Mutating a nanobody against a Bradyrhizobium mobilization protein

The target is a mobilization protein from an unclassified Bradyrhizobium, possibly a single domain of it: MDTTETKPKRIKRTPEQRLTALAAETARVEAEIQARDEREAKVVGAVVIRWAYDSPANAKQLVSIIDNDGLPDVDLRRVTDLLGRLHIFSMRQDPVPPTETEHS

The starting nanobody, numbered sequentially rather than by an antibody scheme: QVQLQESGGGLVQSGGSLRLSCAASRNISSFSYLGWYRQAPGNQRELVASILRSGLAFYVDSVKGRFTISRDIAENTVYLQMNSLNPEDTAVYYCKGERNTSSSDINYWGKGTQVTVSS

The predicted pose of the binder on its target:
């Protein structure tokens, strides 16, 4: 099972091979940073959404933050369903004006 | 002070179309959202459609595909294009706007316009 290992020429690499290895390492580290940042954003996002549903007022704040952020259309489409649910929920506290037929 | 004025209501045959307009006395970009509500006799006033400051629009299920909310920022006007009308759409239609301040939300309502759909 172990005969597939090929040892790289770590100590005798050409300058071109060294540049390629550095680029590969840089790309790998960048991917790790991005994956961490995405996990953090997912956790924070879940917390914020739960907080938004704690009250219509919180939902209004979150809708306003997202709606005013200037998101690219791609990202806006990704959150359209959530925004609709939050917006509808936020309007549960909005007063309905009295019908004029009942007052003089 | 902000004033909202609806127009474009009237009598229309089933299957017909109407376009409602809501003219605002102030820049409509200052509202966090504008929307259309309706109230049929014996019912509570209910949401029909809403448009956020970004232009993103939302509709209740009963009007999806038939009604379109839009706006013209330069004219300070919000529209409701109503197609494929049926008698159950008969109601007084109200324009609503909400403005947020640092400490409160302020709601503005129009006086309403009657839409009557005959069978």
């Amino acid at each position: 099972m172990d005969t597939t290992e090929t040892k790289p020429k770590r100590i005798k690499r050409t300058p071109e091979q060294r540049l390629t290895a550095l680029a590969a390492e840089t790309a790998r580290v960048e991917a790790e940073i991005q994956a961490r940042d995405e996990r953090e954003a997912k956790v924070v996002g879940a917390v914020v959404i739960r907080w938004a549903y704690d009250s219509p007022a919180n939902a209004k704040q979150l809708v306003s933050i997202i709606d005013n952020d200037g998101l690219p259309d791609v990202d806006l489409r990704r959150v359209t369903d959530l925004l609709g649910r939050l917006h509808i929920f936020s309007m549960r506290q909005d007063p309905v004006p009295p019908t004029e037929t009942e007052h003089s | 002070q902000v004033q909202l004025q609806e127009s474009g209501g009237g009598l229309v045959q089933s299957g017909g179309s109407l376009r409602l307009s809501c003219a605002a006395s102030r820049n409509i970009s200052s509202f966090s959202y504008l929307g259309w509500y309706r109230q049929a006799p014996g019912n509570q006033r209910e949401l029909v459609a809403s448009i956020l400051r970004s232009g993103l629009a939302f509709y209740v299920d009963s009007v999806k595909g038939r009604f379109t909310i839009s706006r013209d920022i330069a004219e300070n006007t919000v529209y409701l294009q109503m197609n494929s009308l049926n008698p159950e759409d008969t109601a007084v239609y109200y324009c609503k706007g909400e403005r947020n301040t640092s400490s409160s939300d302020i709601n503005y309502w129009g006086k309403g316009t009657q839409v009557t759909v005959s069978s």

Every structure and every change in binding described here is predicted, not measured.

Round 1 makes S54->E in the nanobody's CDR2. In this variant, the interaction with the target is predicted to be greatly weakened. S54 hydrogen-bonds to the target's D67 through both its backbone and its side chain, whereas the mutant cannot be placed on the target with confidence. A likely reason is that glutamate replaces a small hydrogen-bond donor with a longer, negative side chain beside an aspartate. The starting sequence remains the working design, the one on which each mutation is made and against which it is judged.

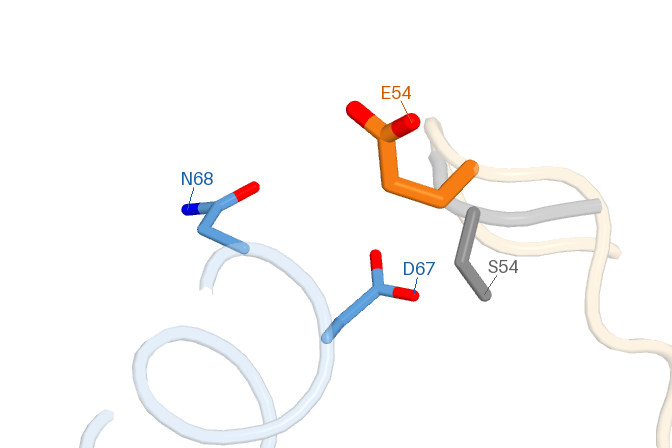
S54->E near the target's D67 and N68, with the old side chain in gray, the new one in orange and target residues in blue. Only one of the repeated predictions is pictured each time, with dashes for its possible hydrogen bonds; only those that persist from model to model count as bonds in the text.

Round 2 tries S54->H. This variant versus the working design: it is predicted to bind far more weakly. Again no reliable complex emerges. Histidine can donate a hydrogen bond and carries no negative charge, so repulsion alone cannot explain both substitutions. Each is larger than serine, which suggests that the spot beside the target's D67 needs a short side chain. S54 stays.

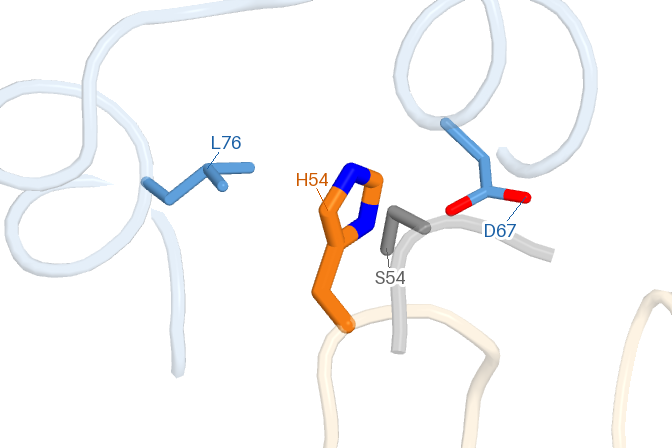
S54->H with the target's D67 and L76.

Round 3 combines Y33->F in CDR1 with L56->F in CDR2. Here is the call for the pair: predicted binding is sharply down. Y33 rests on the target's H87 and M91 and hydrogen-bonds to its D94, while the nanobody's L56 touches the target's L76. The variant has no dependable binding mode. Losing the tyrosine hydroxyl or crowding position 56 could be responsible, and this round cannot separate them. Neither mutation is kept.

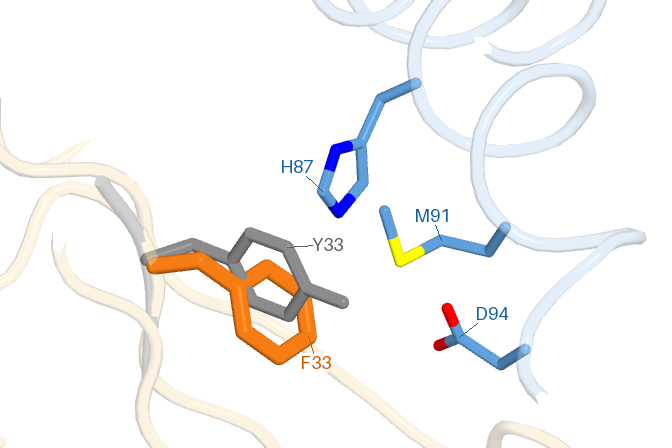
Y33->F with the target's H87, M91 and D94.

Round 4 pairs F58->V in CDR2 with D105->Q in CDR3. For binding to the target, the combination is predicted to be beneficial. F58 lies against the target's T80, L83 and G84. With valine the nanobody shifts, and position 58 meets G84, H87 and I88 further along that helical surface. Q105 holds the target's K60 by a hydrogen bond where D105 had a salt bridge.

The shift also brings the nanobody's S50 against the target's H87 and its L56 against the target's L83, while framework L47 leaves the target's M91. A smaller hydrophobic side chain may let CDR2 settle more snugly, but neither mutation is tested alone, so the credit belongs to the pair. Both enter the working design.

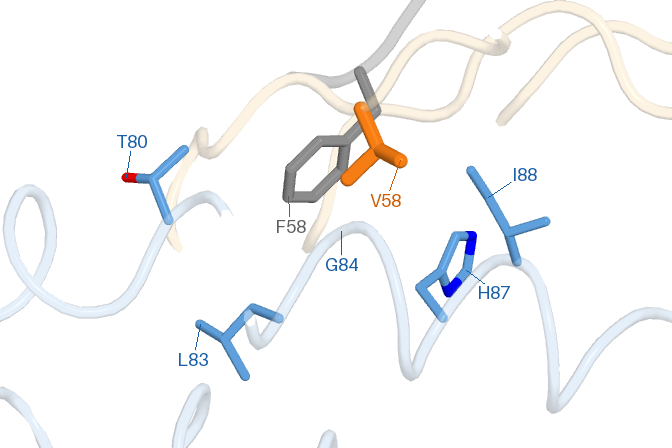
F58->V with the target's T80, L83, G84, H87 and I88.

Round 5 makes L52->Q in CDR2 and N107->I in CDR3. In this variant, the modelled interaction with the target is much weaker. L52 sits against the target's D67 and H87, whereas N107 only grazes its D94. No trustworthy placement is found for the mutant. Putting a polar amide at the more closely packed position is a plausible cause, although the isoleucine cannot be cleared. Both are discarded.

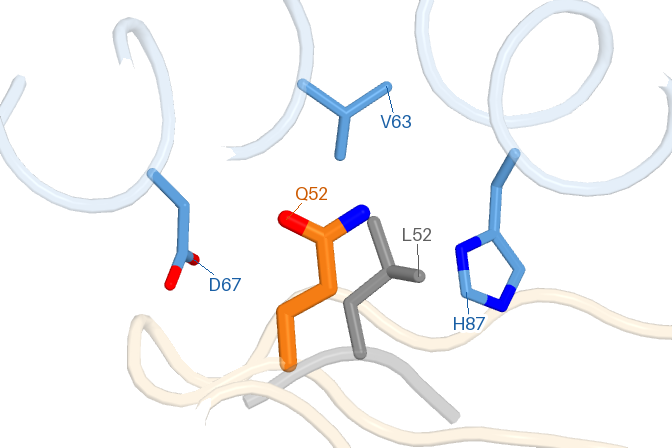
L52->Q with the target's V63, D67 and H87.

Round 6 tests L52->F alone. Set against the working design, the variant is expected to bind more weakly. The ring keeps leucine's contacts with the target's D67 and H87 and also reaches V63 and L83. However, the nanobody moves, Y33 loses its hydrogen bond to the target's D94, and V58 comes away from the target's I88. The extra bulk seems to gain local contact at the expense of the surrounding fit, so L52 stays.

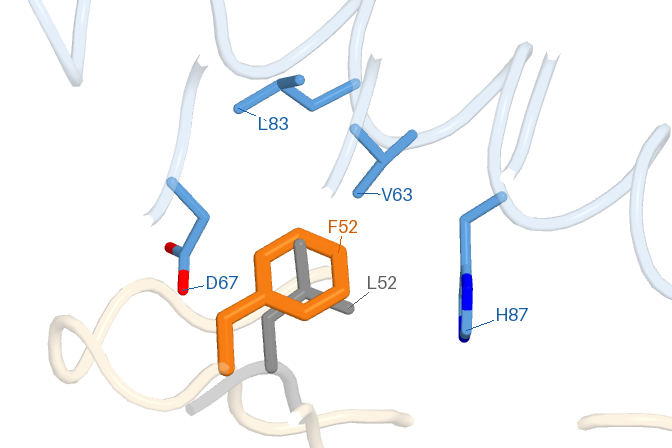
L52->F with the target's V63, D67, L83 and H87.

Round 7 brings together S50->Y and L52->K, both in CDR2. The call here is that computed binding is far down. S50 hydrogen-bonds to the target's H87 and nestles against it, with L52 touching the same histidine. The variant yields no credible complex. Tyrosine may be too large for serine's space, and lysine may put a charge where nonpolar packing is needed, even with the target's D67 nearby. The pair is dropped.

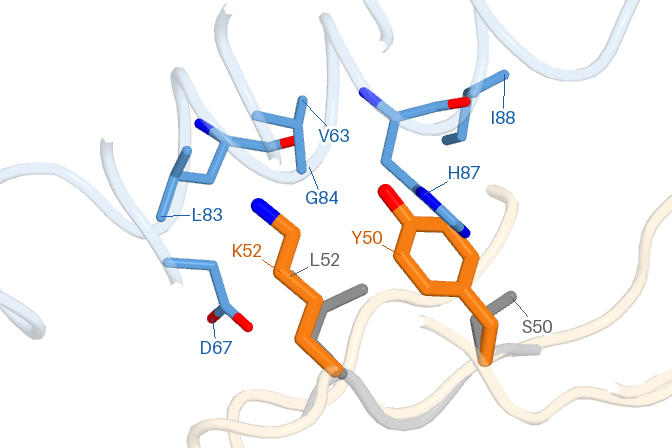
S50->Y and L52->K, laid onto the earlier design's pose, with the target's V63, D67, L83, G84, H87 and I88.

Round 8 makes L56->V. For binding to the target, this mutation is predicted to be helpful. In the working design, L56 leans on the target's T80 and L83, while the shorter valine touches L76 instead. The contacts alone do not explain the gain, though a compact, branched side chain may fit this patch with less strain. V56 joins V58 and Q105 in the working design.

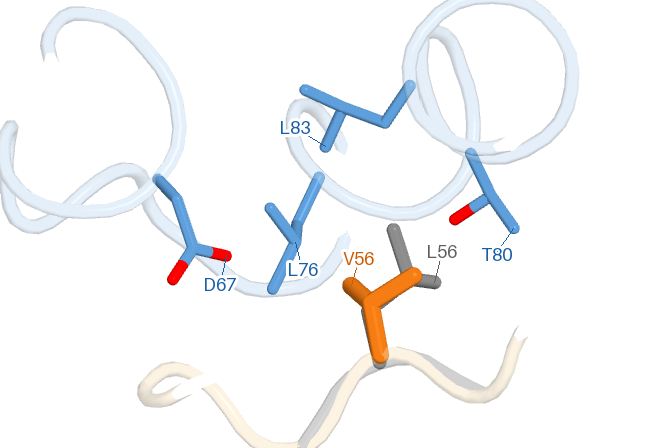
L56->V with the target's D67, L76, T80 and L83.

Round 9 tries Y33->K. In this variant, the interaction with the target is predicted to be severely weakened. The tyrosine ring covers the target's H87 and M91, and with lysine there the complex cannot be modelled confidently. A flexible, charged chain is probably a poor substitute for a flat surface against histidine and methionine. Y33 is retained.

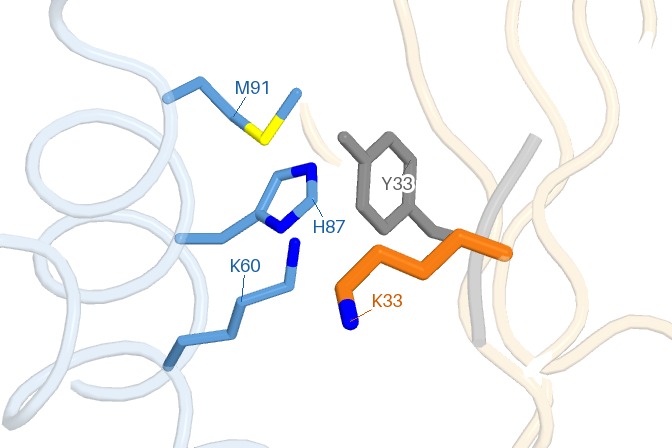
Y33->K with the target's K60, H87 and M91.

Round 10 combines Y33->F with V56->K. This variant versus the working design: it is expected to bind much more weakly. F33 still lies on the target's H87 and M91, and K56 still touches its L76, so the contacts do not account for the drop. One possibility is that lysine pays a price for shedding water beside a leucine that cannot balance its charge. Neither mutation is carried forward.

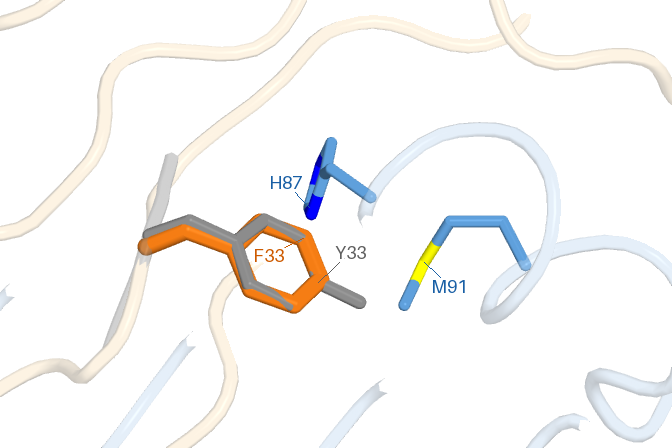
Y33->F with the target's H87 and M91.

Round 11 makes S50->D. Here is the call: predicted binding is essentially flat. Like serine, aspartate both hydrogen-bonds to the target's H87 and sits against it. Elsewhere, the nanobody's framework R45 loses touch with P97 in a target loop. Position 50 appears to accept another short polar side chain, with no evident reward for the charge. The working design keeps S50.

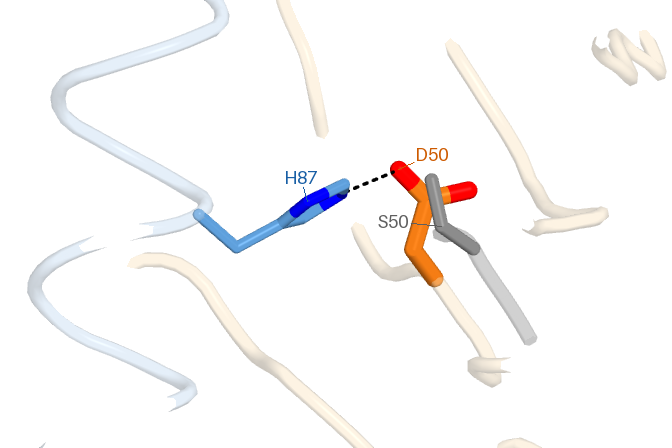
S50->D with the target's H87.

Round 12 pairs Y33->W with V58->N. For binding to the target, the pair is predicted to be very harmful. Tryptophan keeps tyrosine's contacts with the target's H87 and M91. Where valine fits against the target's G84, H87 and I88, asparagine merely brushes L83, G84 and H87. The nanobody shifts, and its S50 no longer presses on the target's H87. Lost hydrophobic packing at 58 is a reasonable explanation, but the larger ring at 33 may contribute. Both are set aside.

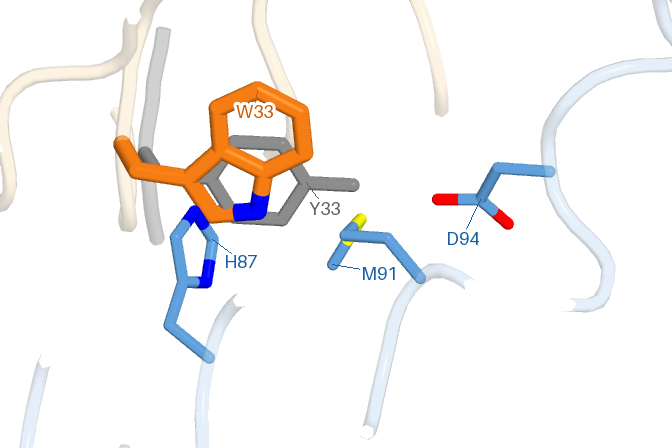
Y33->W with the target's H87, M91 and D94.

Round 13 tests Y33->F by itself. In this variant, the modelled interaction with the target is preserved. Phenylalanine covers the target's H87 and M91 as tyrosine does, although the nanobody's R45 slips off the target's P97. The ring therefore seems to matter more than the hydroxyl, and Y33 stays for lack of any gain.

This points to V56->K as the likely cause of the loss in round 10. It also casts suspicion on L56->F in round 3, though less firmly, because that round begins from a different design, in which Y33 hydrogen-bonds to the target's D94.

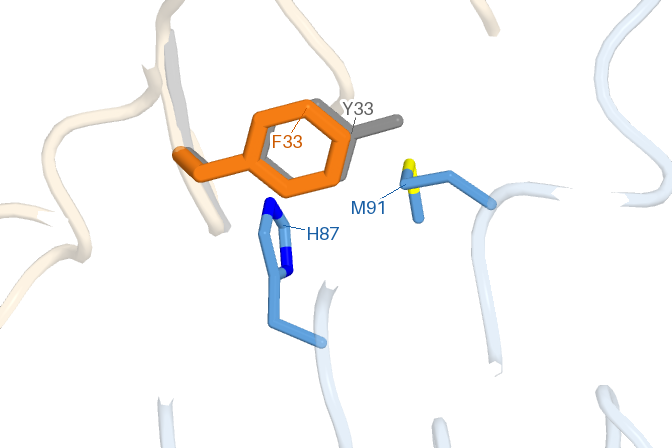
Y33->F with the target's H87 and M91.

Round 14 makes R53->K in CDR2. Compared with the working design, the variant is predicted to bind about the same. Lysine keeps the backbone hydrogen bond to the target's D67 but loses arginine's hydrogen bond to its N68, while the nanobody's L47 gains contact with the target's I88. Either the bond to N68 is worth little or the new packing offsets its loss. R53 remains.

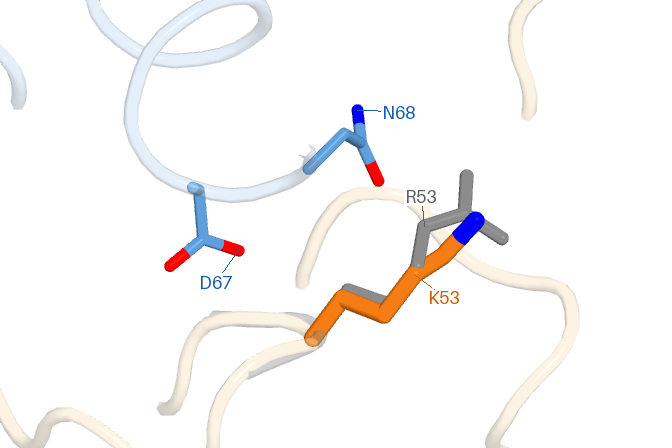
R53->K with the target's D67 and N68.

Round 15 combines Y33->N with L52->M. The call for this pair is that predicted binding is steeply down. N33 still touches the target's H87 but no longer reaches M91. M52 keeps the target's D67 and H87 and adds L83. The nanobody's Y37 and Q105 gain packing on the target's M91 and K60, respectively, while its S50 loses packing on the target's H87. The new contacts evidently do not compensate. Losing the ring at 33 would fit round 9, but methionine may share the blame. Neither is kept.

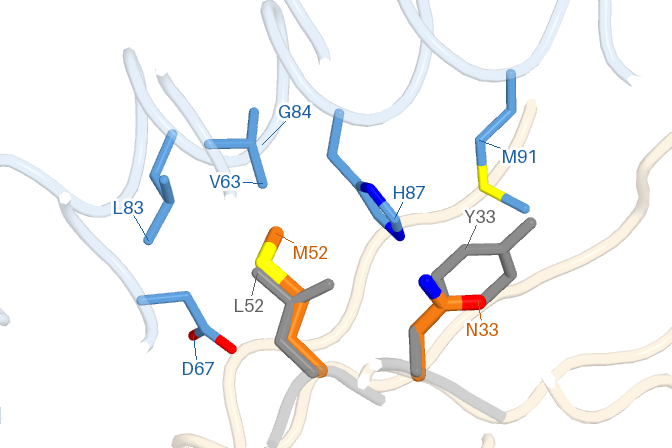
L52->M and Y33->N with the target's V63, D67, L83, G84, H87 and M91.

Round 16 makes L52->D and R53->K. For binding to the target, the combination is predicted to be strongly detrimental. L52's packing on the target's D67 and H87, and R53's hydrogen bonds to its D67 and N68, give way to a complex too uncertain to interpret. Since R53->K alone changes little, the aspartate is the probable cause: it removes a hydrophobic side chain and sets a negative charge beside the target's D67. The working design is unchanged.

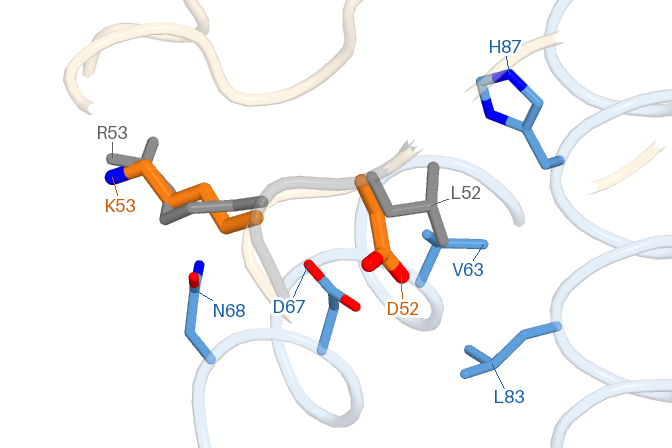
L52->D and R53->K, laid onto the earlier design's pose, with the target's V63, D67, N68, L83 and H87.

The best design overall is the one from round 8, carrying L56->V, F58->V and D105->Q. It is predicted to bind far better than the starting nanobody, although its modelled interface is only moderately confident.

Its sequence is: QVQLQESGGGLVQSGGSLRLSCAASRNISSFSYLGWYRQAPGNQRELVASILRSGVAVYVDSVKGRFTISRDIAENTVYLQMNSLNPEDTAVYYCKGERNTSSSQINYWGKGTQVTVSS

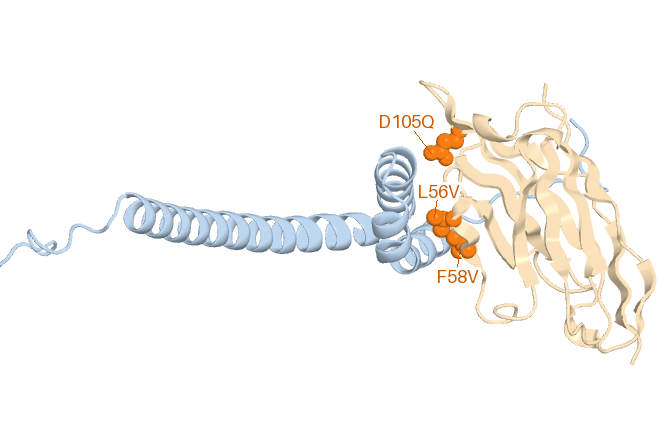
The whole final complex, with the target in pale blue, the nanobody in pale orange and the side chains that differ from the start as orange spheres.

Against this target, the predictions favor a compact CDR2 fitted to the helical surface around the target's D67 and H87. On the nanobody, they favor tyrosine or phenylalanine at 33 to cover the target's H87 and M91, a short polar residue such as serine or aspartate at 50 to bond with that histidine, and leucine at 52. Serine at 54 and the backbone at 53 hold the target's D67, with arginine or lysine acceptable at 53.

Small hydrophobic side chains are favored further along the loop: valine at 56 against the target's L76, and valine at 58 against its G84, H87 and I88, the latter supported only together with Q105. In CDR3, Q105 and E98 engage the target's K60 through a hydrogen bond and a salt bridge, and framework R45 and W109 rest on the target's P97, though E98, R45 and W109 are never varied.

The predictions argue against larger side chains at 54, phenylalanine at 52 and lysine at 33. With less certainty, since the evidence comes from paired mutations, they also disfavor bulk at 50 and 56 and polar or charged residues at 52, 56 and 58. Touching more of the target is not enough if the change disturbs the fit of the neighboring residues.